# Shaping a nanobody against RecX

A helical phenylalanine, ringed by nanobody side chains, marks this site on the regulatory protein RecX from Parabacteroides.

Target sequence: MKEITEAEMLRKMAAYCAASEHCAEEVRKKIDAAGLPGDAAGRIIARLKEEKFIDEARYAHSFTNDKFRFNKWGRVKVAYELQRKNIPEAFINEALASIDEAEYRATLLDLLRGKLKSTKYKDGRDLYAKLSRFAASRGFEGATTYACLRDLVNSTTDEPDDAALE

Starting nanobody: QVQLVESGGGLVQAGGSLRLSCAASGYTLSNSNLGWYRQAPGKERELVAGISASGGSTYYADSVKGRFTISRDNAKNTVYLQMNSLKPEDTAVYYCAAVDADNTDEYYWGQGTQVTVSS

Computed backbone of the complex, before any changes:
Amino acid sequence: MKEITEAEMLRKMAAYCAASEHCAEEVRKKIDAAGLPGDAAGRIIARLKEEKFIDEARYAHSFTNDKFRFNKWGRVKVAYELQRKNIPEAFINEALASIDEAEYRATLLDLLRGKLKSTKYKDGRDLYAKLSRFAASRGFEGATTYACLRDLVNSTTDEPDDAALE
Amino acid sequence: QVQLVESGGGLVQAGGSLRLSCAASGYTLSNSNLGWYRQAPGKERELVAGISASGGSTYYADSVKGRFTISRDNAKNTVYLQMNSLKPEDTAVYYCAAVDADNTDEYYWGQGTQVTVSS
């Protein structure tokens, strides 16, 4: 059986990172599967970072943009998944801060409108609880969710129903 | 079996327009967030437009804002991308994508359609 060298693995991982954005954790898992001796994985990753094939700040921004814009994940869920990928907290915070707050709130409001259409409920309190749990499951903060639920009630009727807000 | 099939790509002169379509089979798109990604040779795949399951939230990359419009027709199980004022830098393979609104880790991708914009 022919063993892959550290130099061959470096070239392979450089190509892997050039094809799409990867974090150090993803690359390390690939290298570890090959069973290279010593701290070859650490050396390969260090060189990939030096050459900008891996840039974890860039990764965090790309991941955040994708998950927020396409998957419609809130900041809590994005942060959780980036933490699981061992992304430094500073880069996570920078990426999350890049999300425009008005756009973030509008996205959540749209999600809640869609969920409302498919949600069966007994009364306004039951509806609020169900929509709040839904928003939390998608990683949206409680304060933002509360504000959006108030807007949702107002936007679904031409005649405000203040009882639904109680 | 889930299939997303793109159509409407081709060769067009700069300043021209194309409309991409993506029809789904084996899966109902109405409960999905939908998007169009593109990938140029030697570049990373990027999200260019997205539309929520409800249709009330849209996203456009800065490079395409004002020129591209995403829309969905749930009755036809289809998502569209209207591409106007095309530029050579829009040349790429365009992929339709869907993610289930209830299981947001479940992704479906089309095979891609080539768009080539000549100068």

All structures and binding outcomes here come from computer prediction, not experiment. Numbering runs sequentially along each chain, following no antibody scheme.

That phenylalanine is target Phe70. The nanobody's CDR2 loop lies by target Asp110, and CDR3 reaches target Trp73 and Arg138. Each design makes replacements in the template, the best nanobody so far.

## 1. G56D+D102R

Binder Gly56 (CDR2) grazes target Asp110, and binder Asp102 (CDR3) grazes target Arg138. What do new charges here do?

Result: The modelled interaction gets much weaker, with no reliable placement of the nanobody. Each replacement puts like charges together, so either may cause repulsion.

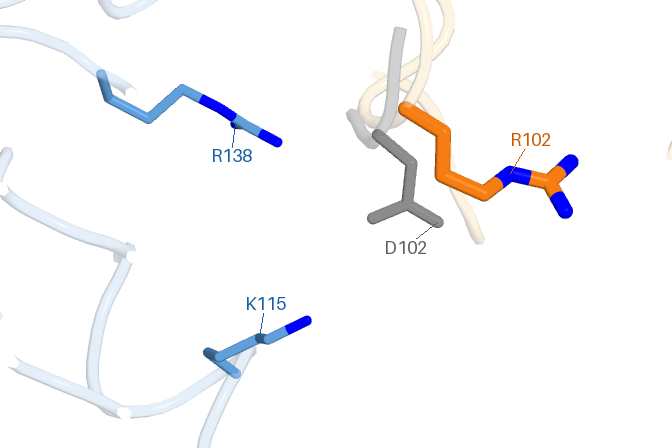
D102R is overlaid on the template's pose near target Lys115 and Arg138, with the old side chain gray, the new one orange and target residues blue. Each close-up shows one of several predicted models, with close polar atoms joined by dashes; the text follows the consensus of the predictions, so the two can differ.

## 2. G56A+Y59F

In CDR2, Gly56 skims target Asp110 and Tyr59 rests against target Arg69. What follows from adding a methyl and removing a hydroxyl?

Result: The pair is predicted to be deleterious. Both positions keep their contacts, which leaves the decline unexplained.

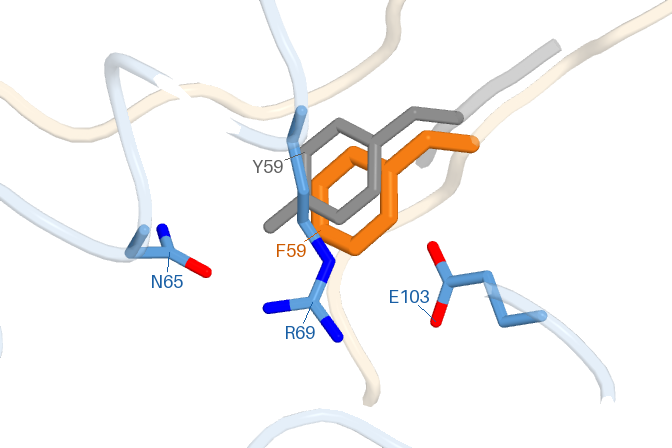
Y59F is shown with target Asn65, Arg69 and Glu103.

## 3. T104D

Thr104 in CDR3 hydrogen-bonds to target Trp73 and, through its backbone, Asn71, while leaning on Arg138. How does aspartate compare?

Result: The modelled interaction gets stronger, and this design becomes the template. Asp104 bonds to and packs against Trp73 and forms a salt bridge with Arg138. The charge pairing probably outweighs the hydrogen bonds lost at binder Ala101 and Tyr107.

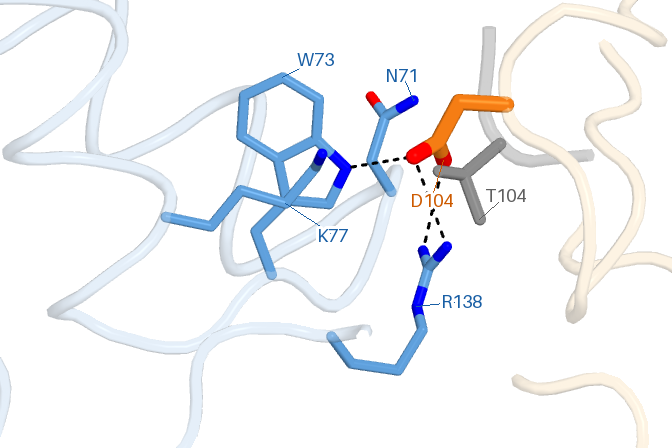
T104D appears among target Asn71, Trp73, Lys77 and Arg138.

## 4. D102M

In this template, binder Asp102 forms a salt bridge with target Lys115. What if it becomes nonpolar?

Result: The replacement is predicted to be deleterious. Met102 lies against target Lys115 and Phe134, but this packing, even with gains elsewhere, apparently cannot make up for the salt bridge.

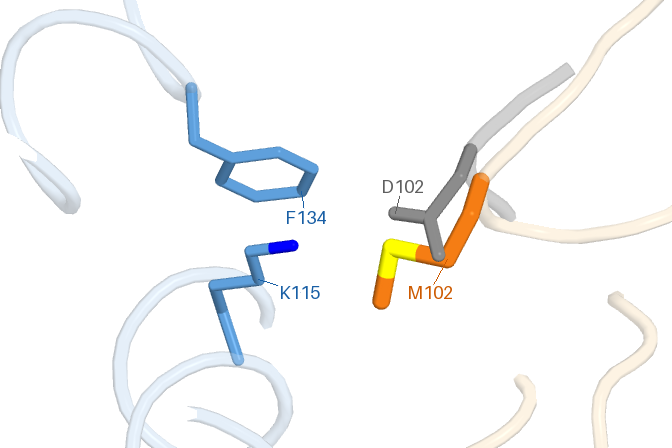
D102M is drawn with target Lys115 and Phe134.

## 5. S57Y+Y59T

CDR2 residues Ser57 and Tyr59 touch target Asp110 and Arg69, respectively. What happens when the tyrosine moves from 59 to 57?

Result: Predicted binding is far weaker, and no dependable pose emerges. Crowding at 57 or loss of the ring at 59 could be responsible.

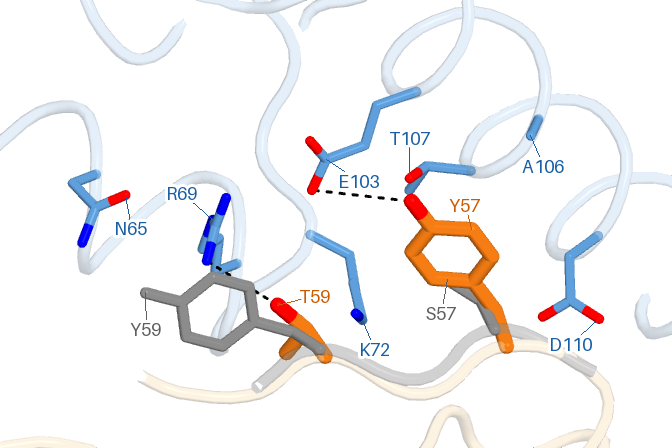
S57Y+Y59T is shown with target residues including Arg69, Lys72 and Asp110.

## 6. G56L

Binder Gly56 has only a glancing contact with target Asp110. How does leucine fare there?

Result: The modelled interaction weakens. Leu56 reaches target Asp110 and Arg113, so added contact is no guarantee of improvement. In this template, the loop may prefer glycine's flexibility.

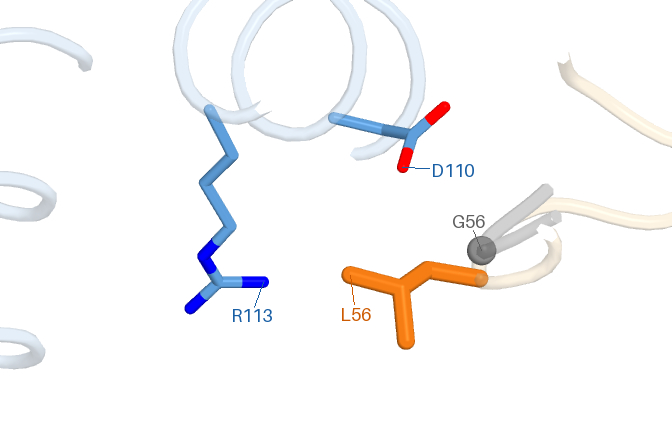
G56L appears with target Asp110 and Arg113.

## 7. G56F

What does an aromatic ring do in place of the same binder glycine, at the edge of target Asp110?

Result: It is predicted to be deleterious. Phe56 settles against Asp110 alone, and a carboxylate is probably a poor partner for a nonpolar ring.

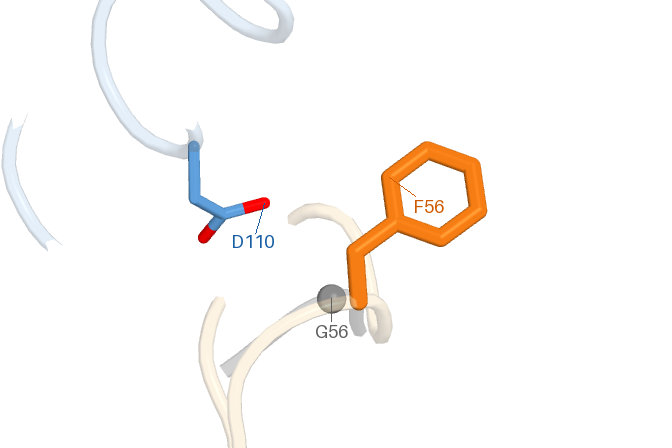
G56F is drawn with target Asp110.

## 8. V99T

Val99 in CDR3 sits against target Phe70. What does a polar residue of similar shape do?

Result: The modelled interaction gets weaker. Thr99 still meets Phe70, and binder Tyr107 gains hydrogen bonds, but placing a hydroxyl in a hydrophobic contact likely costs more.

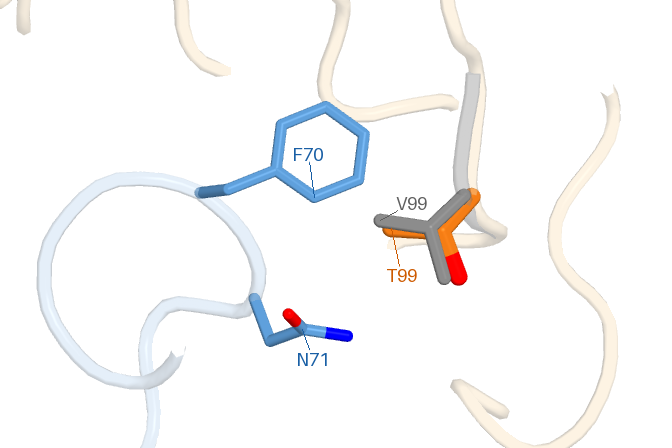
V99T is shown with target Phe70 and Asn71.

## 9. Y59D+A98R

Binder Tyr59 lies along target Arg69, while Ala98 in CDR3 just brushes target Phe70. What if both become charged?

Result: The pair is predicted to be strongly deleterious, leaving the pose uncertain. Although aspartate could pair with Arg69, losing the ring or fitting a long arginine near Phe70 may cost too much.

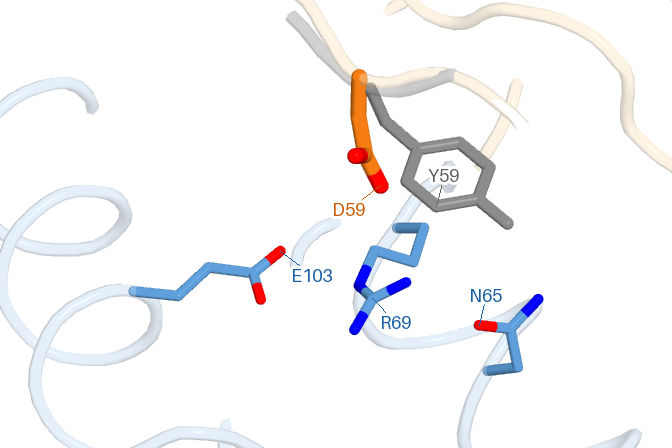
Y59D is overlaid on the template's pose with target Asn65, Arg69 and Glu103.

## 10. N33K+A101F

Asn33 in CDR1 hydrogen-bonds to the backbone of target Phe70, and Ala101 in CDR3 lightly touches target Phe134 and Arg138. How do larger side chains fare?

Result: The modelled interaction gets much weaker, with no trustworthy complex. A lost backbone bond or crowding by the new ring is plausible, but the two cannot be separated.

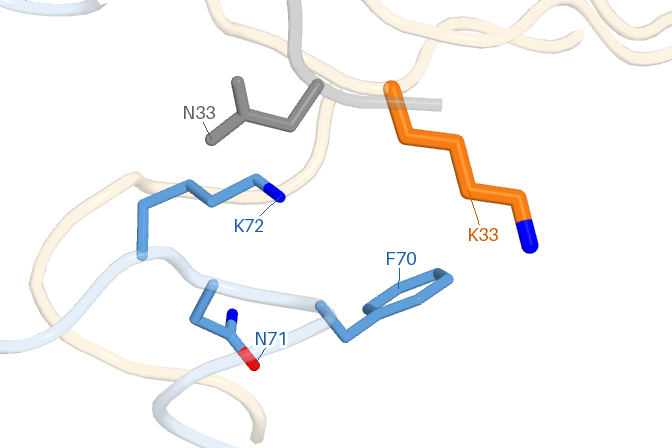
N33K appears with target Phe70, Asn71 and Lys72.

## 11. S52D+G56F

In CDR2, Ser52 hydrogen-bonds to target Asp110, which binder Gly56 hardly reaches. What do an acid and a ring do together?

Result: The combination is predicted to be beneficial, and both replacements join the template. Asp52 contacts target Lys72 and Leu111, while Phe56 lies over target Arg113, Gly114 and Lys117. Binder Ser57 gains a hydrogen bond to Lys72, and binder Asn33 to the target's Asn71 backbone, though binder Ser54 and Gln39 lose theirs.

G56F alone weakens the same template's modelled interaction, so S52D makes the difference, although it is never tried by itself. Attraction to Lys72 and repulsion from Asp110 may shift the loop, letting the ring cover the helix surface that Gly114 leaves open.

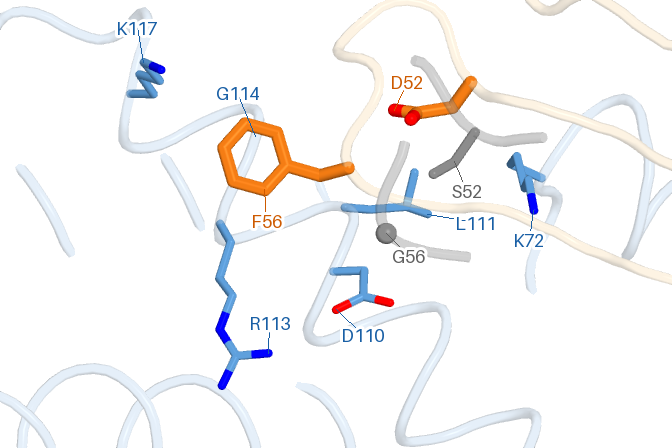
S52D+G56F is shown with target Lys72, Asp110, Leu111, Arg113, Gly114 and Lys117.

## 12. Y107K

In the current template, Tyr107 of CDR3 hydrogen-bonds to target Lys67 and Asn71 and presses against Phe70 and Asn71. How does lysine compare?

Result: The modelled interaction gets stronger, and Y107K is carried forward. Lys107 forms a salt bridge with target Asp66 while staying against Phe70, and binder Asp104 gains a hydrogen bond to Asn71. Lysine seems to suit both neighbors, offering a hydrocarbon stem to the ring and a charged tip to the acid.

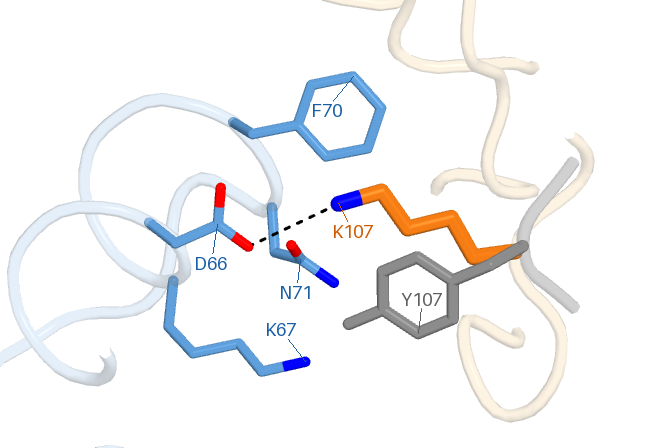
Y107K is drawn with target Asp66, Lys67, Phe70 and Asn71.

## 13. F56G+V99I

Binder Phe56 covers target Asp110, Arg113, Gly114 and Lys117, and binder Val99 adjoins target Phe70. What if the first returns to glycine and the second grows?

Result: Predicted binding falls sharply. Gly56 makes no lasting contact, Ile99 still meets Phe70, and binder Asp102 and Asp104 lose their links to target Arg138 and Asn71, respectively. The missing ring is a likely cause, but isoleucine may also disturb CDR3.

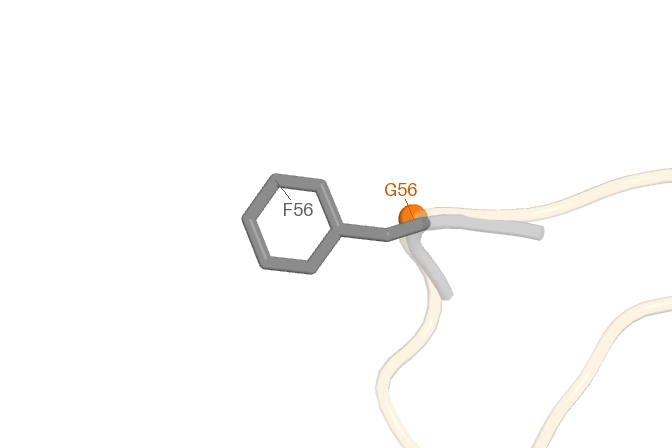
F56G is shown with the old binder laid onto the new pose and no target residue near enough to draw.

## 14. N33W+A101D

Binder Asn33 bonds to the target backbone at Phe70 and Asn71, and the backbone of binder Ala101 bonds to target Arg138. What do tryptophan and aspartate bring?

Result: They are predicted to be highly deleterious, and the nanobody cannot be placed with confidence. As in design 10, replacing the compact Asn33 may break its backbone bonding, but position 101 changes both times too.

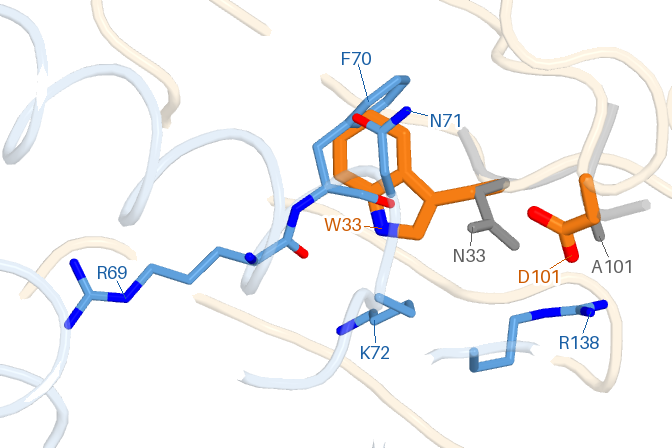
N33W+A101D is overlaid on the template's pose with target Arg69, Phe70, Asn71, Lys72 and Arg138.

## 15. Y59Q

Binder Tyr59 still rests on target Arg69. What happens when an amide takes the ring's place?

Result: The modelled interaction becomes far weaker. Gln59 keeps the Arg69 contact and adds hydrogen bonds to target Lys72 and Glu103, yet binder Asp102 loses its salt bridge to target Arg138, and binder Asp104 its bond to target Asn71. Tyrosine may help hold the whole nanobody in an orientation that serves CDR3.

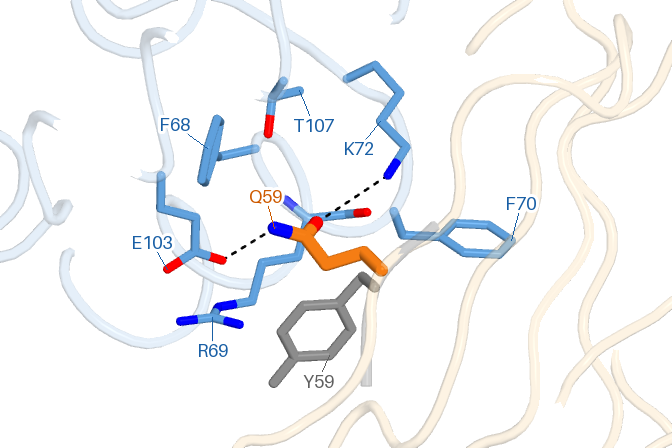
Y59Q appears with target residues including Arg69, Lys72 and Glu103.

## 16. Y59R+D104N

Binder Tyr59 contacts target Arg69, while binder Asp104 bonds to target Asn71 and Trp73 and lies against the latter. What does a shift toward positive charge do?

Result: A large loss is predicted, with no credible pose. Arg59 may repel Arg69, and Asn104 gives up a charge near target Arg138; either could contribute.

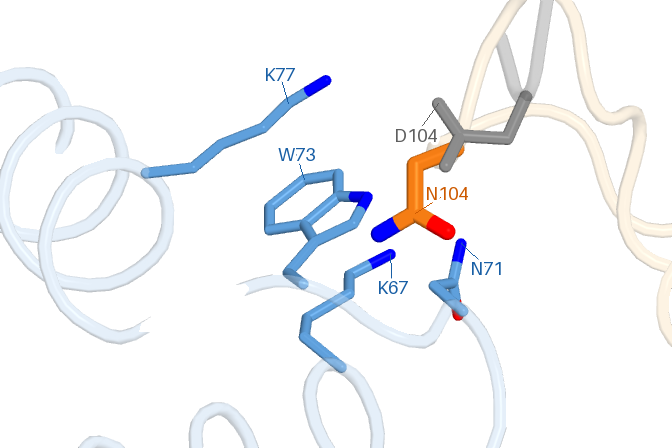
D104N is overlaid on the template's pose with target Lys67, Asn71, Trp73 and Lys77.

## What RecX wants from a binder

The best overall is design 12, carrying S52D+G56F+T104D+Y107K. Its modelled interaction is much stronger than the starting nanobody's, and its interface is confidently predicted.

Final nanobody: QVQLVESGGGLVQAGGSLRLSCAASGYTLSNSNLGWYRQAPGKERELVAGIDASGFSTYYADSVKGRFTISRDNAKNTVYLQMNSLKPEDTAVYYCAAVDADNDDEKYWGQGTQVTVSS

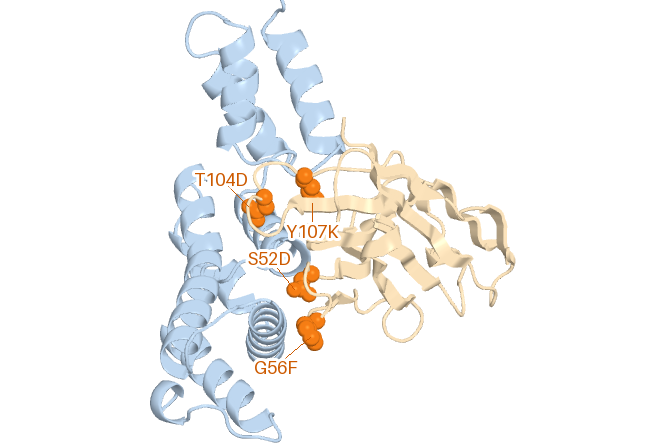
The final complex shows the target in pale blue and the binder in pale orange, with side chains that differ from the start as orange spheres.

The predictions favor a nonpolar surround for target Phe70, supplied by binder Val99, Ala97 and the framework residues Tyr37 and Leu47, though only Val99 is varied. Nearby they favor matched charges: lysine at binder 107 for target Asp66, and aspartates at binder 102 and 104 for the region around target Trp73 and Arg138. In CDR2 they favor Asp52 together with Phe56, and tyrosine at 59 against target Arg69. Binder Asn33 appears worth keeping for its bonds to the target backbone.

The predictions disfavor replacing binder Tyr59, putting a hydroxyl at 99, and enlarging 56 without Asp52. Less certainly, because the evidence comes from paired replacements, they discourage bulk at binder 33 and new charges that face like charges on the target.